The surface of the tail terminator considered here was a patch of loops and strand residues bordered by part of a helix, mixing nonpolar side chains with serines, threonines and glycines. The binder was a nanobody (VHH), numbered sequentially along its chain rather than by an antibody scheme.

Target sequence: MPRIVPASVDEWLVPHLRRSLRAEGIDAQVDVVEPPTLDAPLARPLVVVRMDGGAQSSPLTFSCQVGISVLAGARQNDALARRVASLVYAAATDMEIVLASGSPITAVDYGACTTPVGVSDDQDVARRYMTVSYLVVGSW

Starting nanobody: QVQLVETGGGLVQPGGSLRLSCTASGFTLGLSLATWYRQAPGKQRELVAVITPAGDRTNYTDSVRGRFTISRDNTKNMVYLQMNSLKPEDTAVYYCNVLLNESWGQGTQVTVSS

In silico complex, binder last:
């Protein structure tokens, strides 16, 4: 059997989130790197996807933790950040992603996901953070 | 309460073909990574093939690559293993399984003999 390597879940997840938000009428930047400085107030929501690691769970599968930050609006106006974060969480944990073409995700570990919460930021933006956990099939 | 049922085995001559089927009662196979294993007499159970829930990615152990094809039909809740160019060393009991299921079915015997 060819070598099985850990899947790059973000390569599939980033476009999925971008499409899901666009379907809800939200033009958001979805990326794997947060800019070192923000042009606050943000012109559009920013969603940052970070691979937080995981462990191999079988010869074919890996656990995978993903941290997702949503930045939007201002510190005193978090309505957009809350809405976008809720939609991102729903899209990232939707059972449909298991059946989607090209998806490395074979299960969502709902018990290990955390729903979005507010997080302080030095800049004048509203920030919400969530984690999602997956069982993924490796690449070959 | 999950029961996996393998069918389609039998006795076949070298170079022949068989198609194995896997179904489950009380369980939707289409939501899971599906696998075929085999166990020859006196050997450990070995992984033969794997297919993703969407059916668009597959992998095989080297000894069967190019001869066996795993597939699925999620509308029928079925997983298949098409075995072509069978060899005596393919003789084994074949089992299907799904991710997270720890129970095995009865399996289906494949015997390749001249």
């Amino acid at each position: 059997m060819p070598r099985i390597v850990p899947a790059s879940v973000d390569e599939w997840l980033v476009p999925h989130l971008r499409r899901s938000l666009r379907a809800e009428g939200i033009d958001a930047q979805v990326d794997v790197v947060e800019p070192p400085t923000l042009d606050a107030p943000l012109a559009r929501p920013l969603v940052v996807v970070r691979m937080d690691g995981g462990a191999q769970s079988s010869p074919l599968t890996f656990s995978c933790q993903v941290g997702i930050s949503v930045l939007a609006g201002a510190r005193q106006n978090d309505a957009l950040a809350r809405r976008v974060a809720s939609l991102v969480y729903a899209a990232a944990t939707d059972m449909e992603i298991v059946l989607a073409s090209g998806s490395p995700i074979t299960a969502v570990d709902y018990g290990a996901c955390t729903t979005p919460v507010g997080v302080s930021d030095d800049q004048d933006v509203a920030r919400r953070y969530m984690t999602v956990s997956y069982l993924v099939v490796g690449s070959w | 309460q999950v029961q996996l049922v393998e069918t389609g085995g039998g006795l076949v001559q070298p170079g022949g073909s068989l198609r194995l089927s896997c179904t489950a009662s009380g369980f939707t196979l289409g939501l899971s990574l599906a696998t075929w294993y085999r166990q020859a007499p006196g050997k450990q159970r070995e992984l033969v093939a794997v297919i993703t829930p969407a059916g668009d990615r597959t992998n095989y152990t080297d000894s069967v690559r190019g001869r066996f094809t795993i597939s699925r039909d999620n509308t029928k809740n079925m997983v298949y293993l098409q075995m072509n160019s069978l060899k005596p060393e393919d003789t084994a009991v074949y089992y299907c399984n799904v991710l997270l299921n720890e129970s095995w079915g009865q399996g289906t015997q494949v015997t390749v003999s001249s």

All structures and outcomes below were predicted by a structural model and, however plausible, remain untested.

## Round 1

Pro53Phe, Asp56Asn and Arg57Leu in CDR2, with Leu99Arg in CDR3, were predicted to destabilize the complex relative to the starting nanobody. They removed two charges from CDR2 and added one to CDR3. Neither version could be placed reliably on the target, so no contacts explained the difference.

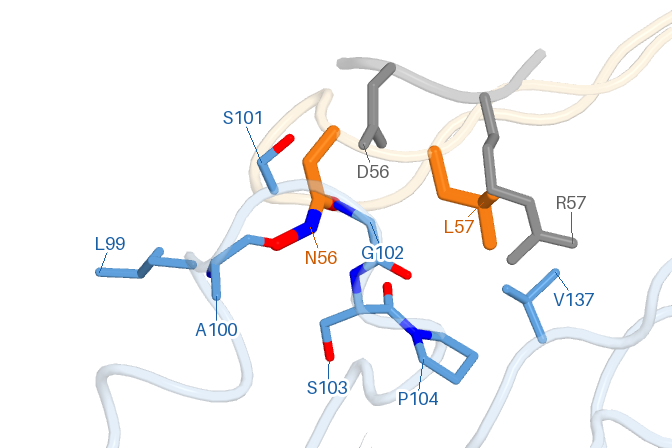
Arg57Leu and Asp56Asn with target residues Leu99 to Pro104, showing old side chains in gray, new ones in orange and target residues in blue. Here and below, any dashes link polar atoms that lie close in one sampled model; the discussion ignores those that don't recur across predictions.

## Round 2

Combining Ala54Val, Arg57Met and Asn59Lys in CDR2 with Leu99Phe in CDR3 was predicted to be damaging. The set added nonpolar bulk and moved a positive charge along CDR2, but the binding geometry stayed uncertain.

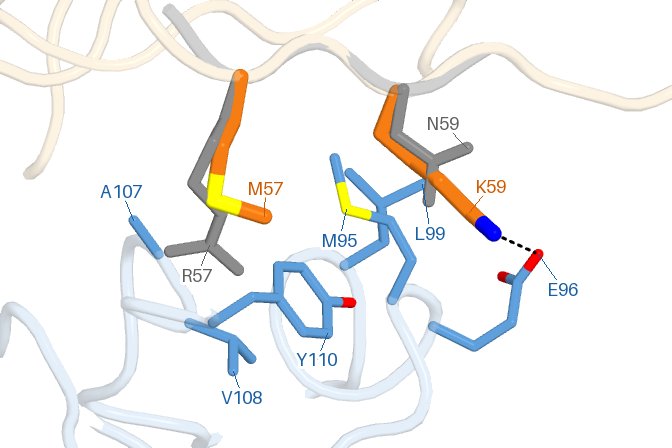
Arg57Met and Asn59Lys, with the old binder laid onto the new pose, beside target Met95, Glu96, Leu99 and Tyr110.

## Round 3

Asp56Tyr and Asn59Met in CDR2 and Leu99Arg in CDR3 were predicted to destabilize the complex. Losing an acid and gaining an arginine made the nanobody more positive, though without a dependable pose the cause was unclear.

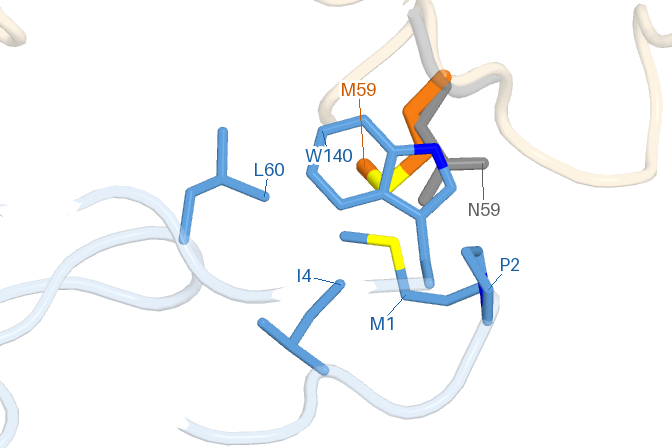
Asn59Met with target Met1, Pro2, Ile4, Leu60 and Trp140.

## Round 4

One replacement in each CDR, Leu33Gly, Asp56Leu and Leu99Ser, made a set that was predicted to be damaging. CDR1 and CDR3 each lost a hydrophobic side chain while CDR2 gained one. No trustworthy contacts emerged.

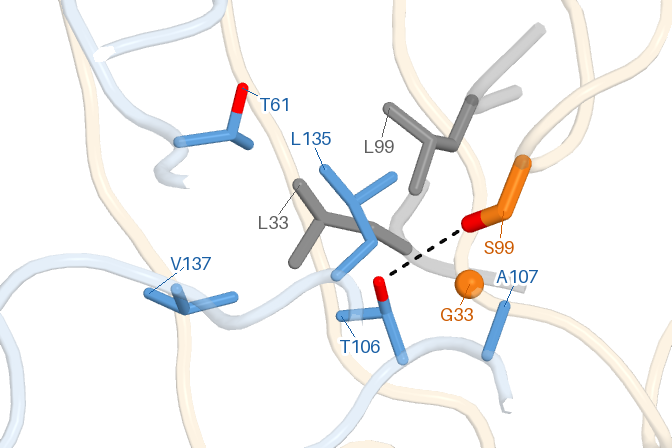
Leu99Ser and Leu33Gly with target Thr61, Thr106, Leu135 and Val137.

## Round 5

Val50Met, Ala54Leu, Arg57Lys and Thr58Gln, all in CDR2, were predicted to destabilize the complex. Three side chains grew longer and position 57 kept its charge, but how they met the target was unresolved.

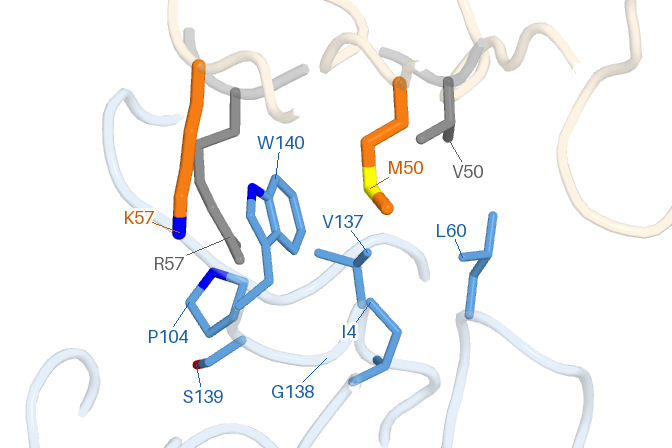
Arg57Lys and Val50Met with target Leu60, Pro104, Val137 and Trp140.

## Round 6

Spread across the CDRs, Leu31Ile, Pro53Ala, Arg57Ser and Leu99Tyr were predicted to be damaging. Removing proline can loosen a loop, although the model was too uncertain to support that explanation.

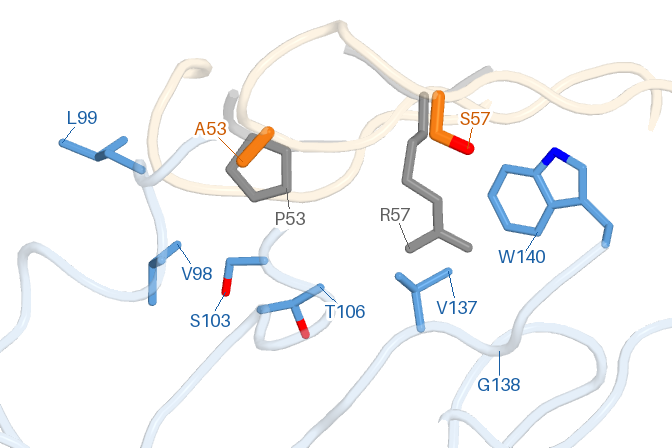
Arg57Ser and Pro53Ala with target Val98, Leu99, Ser103 and Gly138.

## Round 7

Leu33Gln in CDR1, Ala54Val in CDR2 and Leu99Ile in CDR3 were together predicted to destabilize the complex. Position 33 became polar, while the other two stayed nonpolar and became beta-branched. Again, no reliable interface was available to interpret.

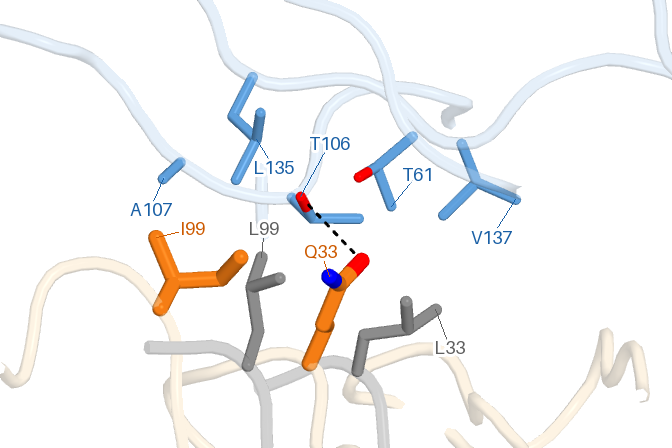
Leu33Gln and Leu99Ile with target Thr61, Thr106, Leu135 and Val137.

## Round 8

Pairing Leu31Asn in CDR1 with Asp56Tyr and Thr58Arg in CDR2 was predicted to be damaging. CDR1 became more polar and CDR2 bulkier and more positive, with their placement still in doubt.

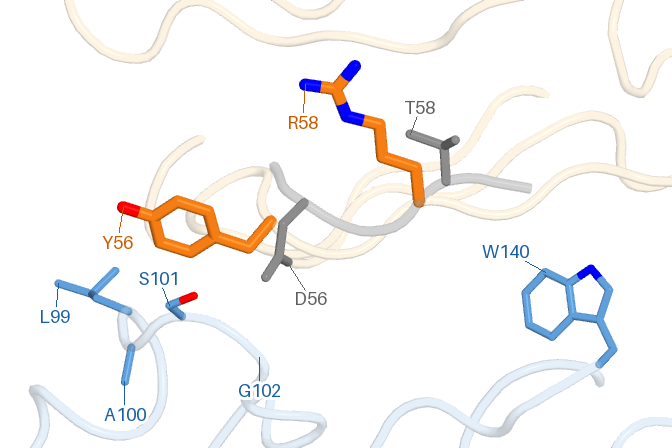
Asp56Tyr and Thr58Arg with target Leu99 to Gly102 and Trp140.

## Round 9

Val50Phe and Ala54Met in CDR2, with Leu99Asn in CDR3, were predicted to destabilize the complex. Larger nonpolar groups in CDR2 and an amide in CDR3 yielded no convincing pose. The starting nanobody remained the best design so far.

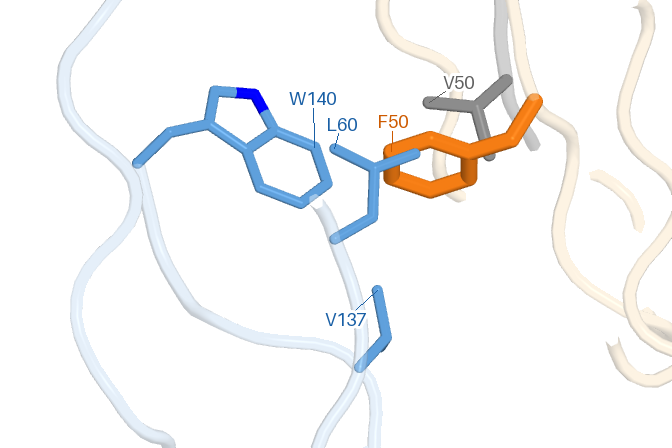
Val50Phe with target Leu60, Val137 and Trp140.

## Round 10

Leu33Phe in CDR1, Thr52Asn in CDR2 and Leu99Ile in CDR3 were predicted to stabilize the complex greatly, and all three were carried forward. Where the starting nanobody had lacked a credible pose, this one had a defined interface.

The binder's Phe33 lay against target Pro104, Thr106 and Val137, and its Ile99 rested on target Leu60 and Val137. Its Asn52 only grazed target Ala100, Gly102 and Ser103. A broad aromatic ring may have spanned the proline and neighboring strands better than leucine, forming a hydrophobic cluster with the isoleucine around target Val137. Because the replacements came together, none could be credited alone, and Ile99 had not sufficed alongside Gln33 and Val54 in round 7.

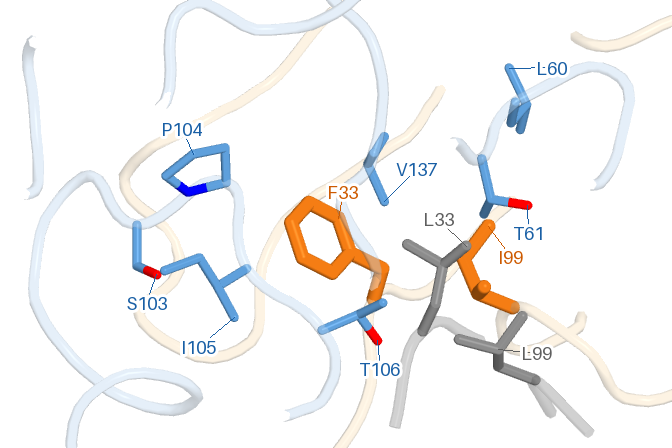
Leu33Phe and Leu99Ile with target Leu60, Pro104, Thr106 and Val137.

## Round 11

Phe33Leu, Pro53Val and Ile99Leu, one in each CDR, were predicted to be severely damaging relative to the round 10 design. The binder's Phe33 and Ile99 had shared target Val137, and its Pro53 had leaned on the target's helical Leu99. Afterward, the nanobody could no longer be placed reliably. All three new residues were hydrophobic, suggesting that shape or loop rigidity mattered beyond nonpolar character.

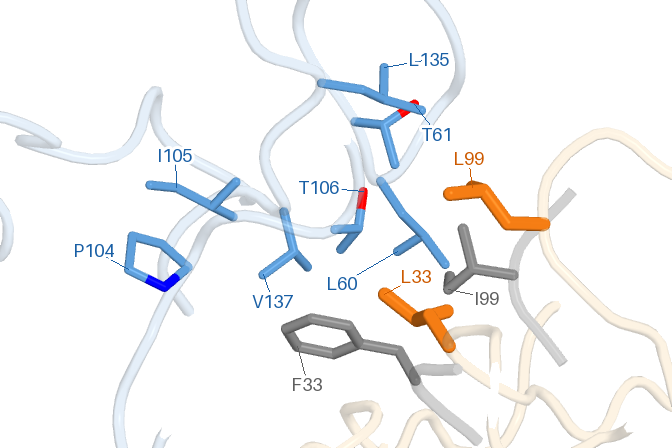
Phe33Leu and Ile99Leu with target Leu60, Pro104, Thr106 and Val137.

## Round 12

Phe33Leu in CDR1, Asp56Glu and Asn59Asp in CDR2, and Leu100Val in CDR3 were predicted to destabilize the complex sharply. The binder's Asp56 had hydrogen-bonded to target Ser101 and the Gly102 backbone, and its Asn59 to target Trp140, while its Leu100 had brushed target Thr61 and Leu135.

The defined pose was lost even though the binder kept Asn52 and Ile99. This again pointed to the ring at position 33, though a longer acid at 56 or a new charge at 59 could also have been responsible.

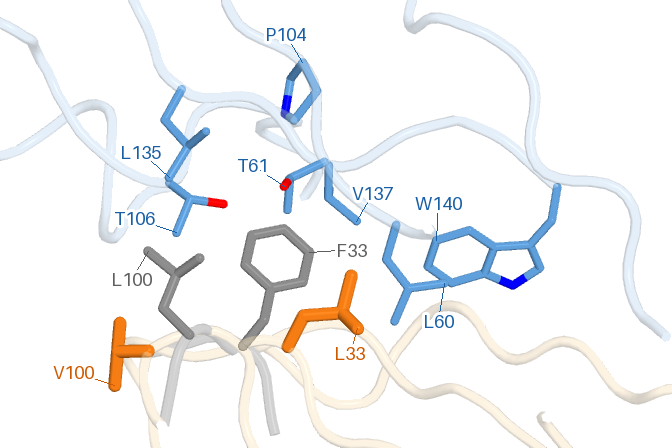
Phe33Leu and Leu100Val with target Thr61, Pro104, Leu135 and Val137.

## Round 13

Ser32Asn in CDR1, with Arg57Tyr, Thr58Ile and Asn59Arg in CDR2, was predicted to be advantageous, and this variant became the best design so far.

The binder's Arg57 had contacted only target Pro104, whereas Tyr57 covered both Ser103 and Pro104 and hydrogen-bonded to the target's Gly138 backbone. Like the asparagine before it, binder Arg59 lay against target Trp140, but it bonded to that residue's backbone and to Ser139. Binder Pro53 also gained contact with target Val98.

The tyrosine ring and hydroxyl plausibly bridged two target loops, while arginine's reach suited the polar groups at the target's C-terminal end. Binder positions 32 and 58 made no consistent contact before or after, though indirect effects remained possible.

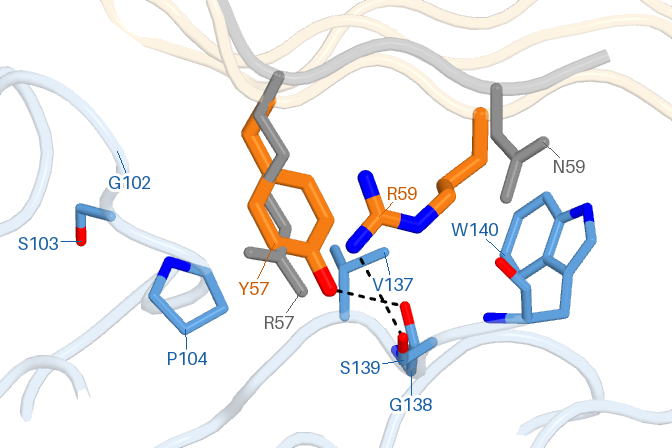
Arg57Tyr and Asn59Arg with target Ser103, Pro104 and Gly138 to Trp140.

## Round 14

The reversions Phe33Leu, Tyr57Arg and Arg59Asn were predicted to be highly damaging. They removed both rings that had covered target Pro104, along with the arginine bonded to target Ser139 and Trp140, and left no dependable pose. The binder's Arg57 and Asn59 had been compatible with a defined interface in round 10, so losing Phe33 was the likeliest main cause.

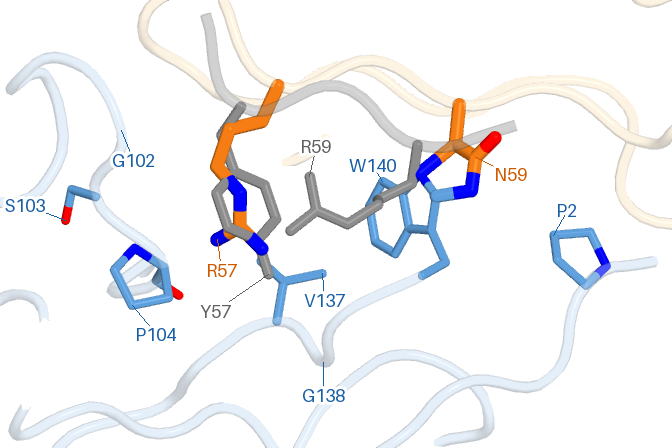
Tyr57Arg and Arg59Asn with target Ser103, Pro104, Gly138 and Trp140.

## Round 15

Leu31Arg in CDR1 and Asn52Leu, Tyr57Lys and Arg59Asn in CDR2 were predicted to destabilize the complex strongly. In the best design so far, Leu31 rested on target Leu99, and Asn52 now hydrogen-bonded to the target's Ser103 backbone.

The replacements put charges at two packing positions, removed the amide at 52 and shortened the side chain at 59. Any of these might explain why the pose became uncertain, which happened despite the binder retaining Phe33.

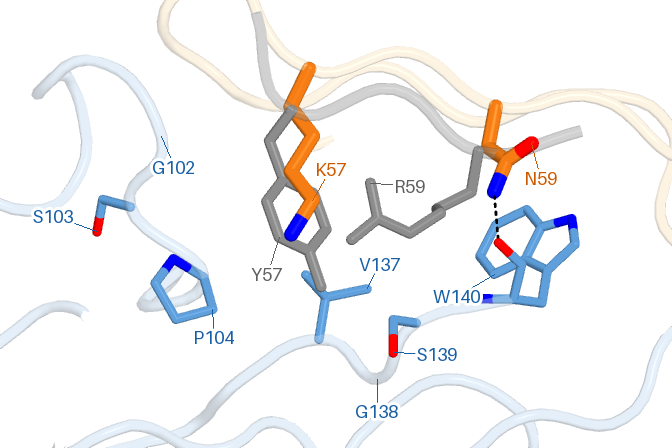
Tyr57Lys and Arg59Asn with target Ser103, Pro104 and Gly138 to Trp140.

## Round 16

Leu31Tyr in CDR1, Val50Ser in CDR2 and Leu100Ala in CDR3 were predicted to be damaging and were not kept. Like their predecessors, binder Tyr31 and Ser50 touched target Leu99 and Trp140, respectively, but Ala100 lost the leucine's contact with target Leu135. Binder Pro53 also lost target Val98, and binder Arg59 lost its bond to the target's Trp140 backbone. Less nonpolar bulk at positions 50 and 100 may have loosened the fit, or the larger residue at 31 may have shifted it.

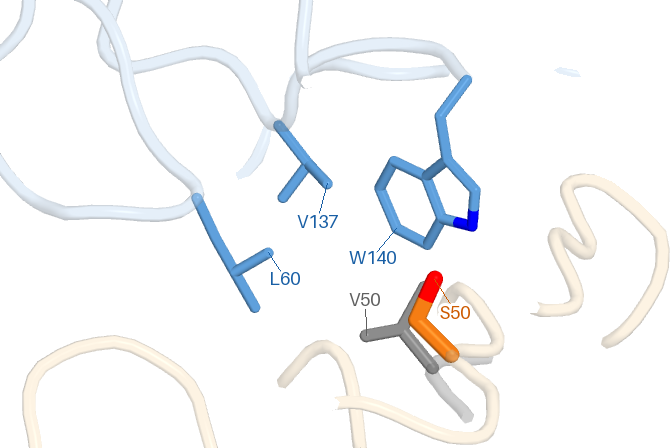
Val50Ser with target Leu60, Val137 and Trp140.

## The resulting design

The round 13 design was best overall, carrying Ser32Asn, Leu33Phe, Thr52Asn, Arg57Tyr, Thr58Ile, Asn59Arg and Leu99Ile. It was predicted to form a far more stable complex than the starting nanobody, with moderate confidence in the interface.

Final sequence: QVQLVETGGGLVQPGGSLRLSCTASGFTLGLNFATWYRQAPGKQRELVAVINPAGDYIRYTDSVRGRFTISRDNTKNMVYLQMNSLKPEDTAVYYCNVILNESWGQGTQVTVSS

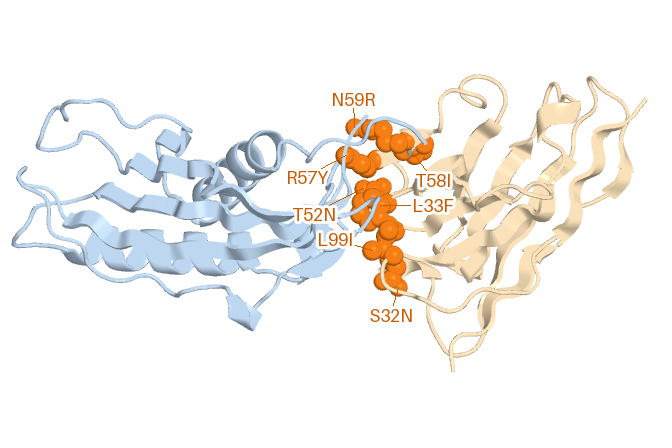
The final complex, with the target pale blue, the binder pale orange and side chains differing from the start as orange spheres.

## What the target favored

The predictions favored a hydrophobic center, with an aromatic ring at binder position 33 over target Pro104, Thr106 and Val137, and isoleucine at 99 against target Leu60, Thr61, Thr106 and Val137. Around it, binder Leu31 and Pro53 covered the target helix, binder Leu100 met target Leu135, and binder Val50 and framework Leu47 met target Trp140.

The target's loops favored partners for their backbone groups, supplied by the binder's Asn52, Asp56, Tyr57 and Arg59, while the backbone of framework Tyr60 also bonded to target Trp140.

Although no replacement was tested alone, the predictions argued against leucine at binder position 33, smaller side chains at 50 and 100, and giving up the hydrogen-bonding groups of CDR2.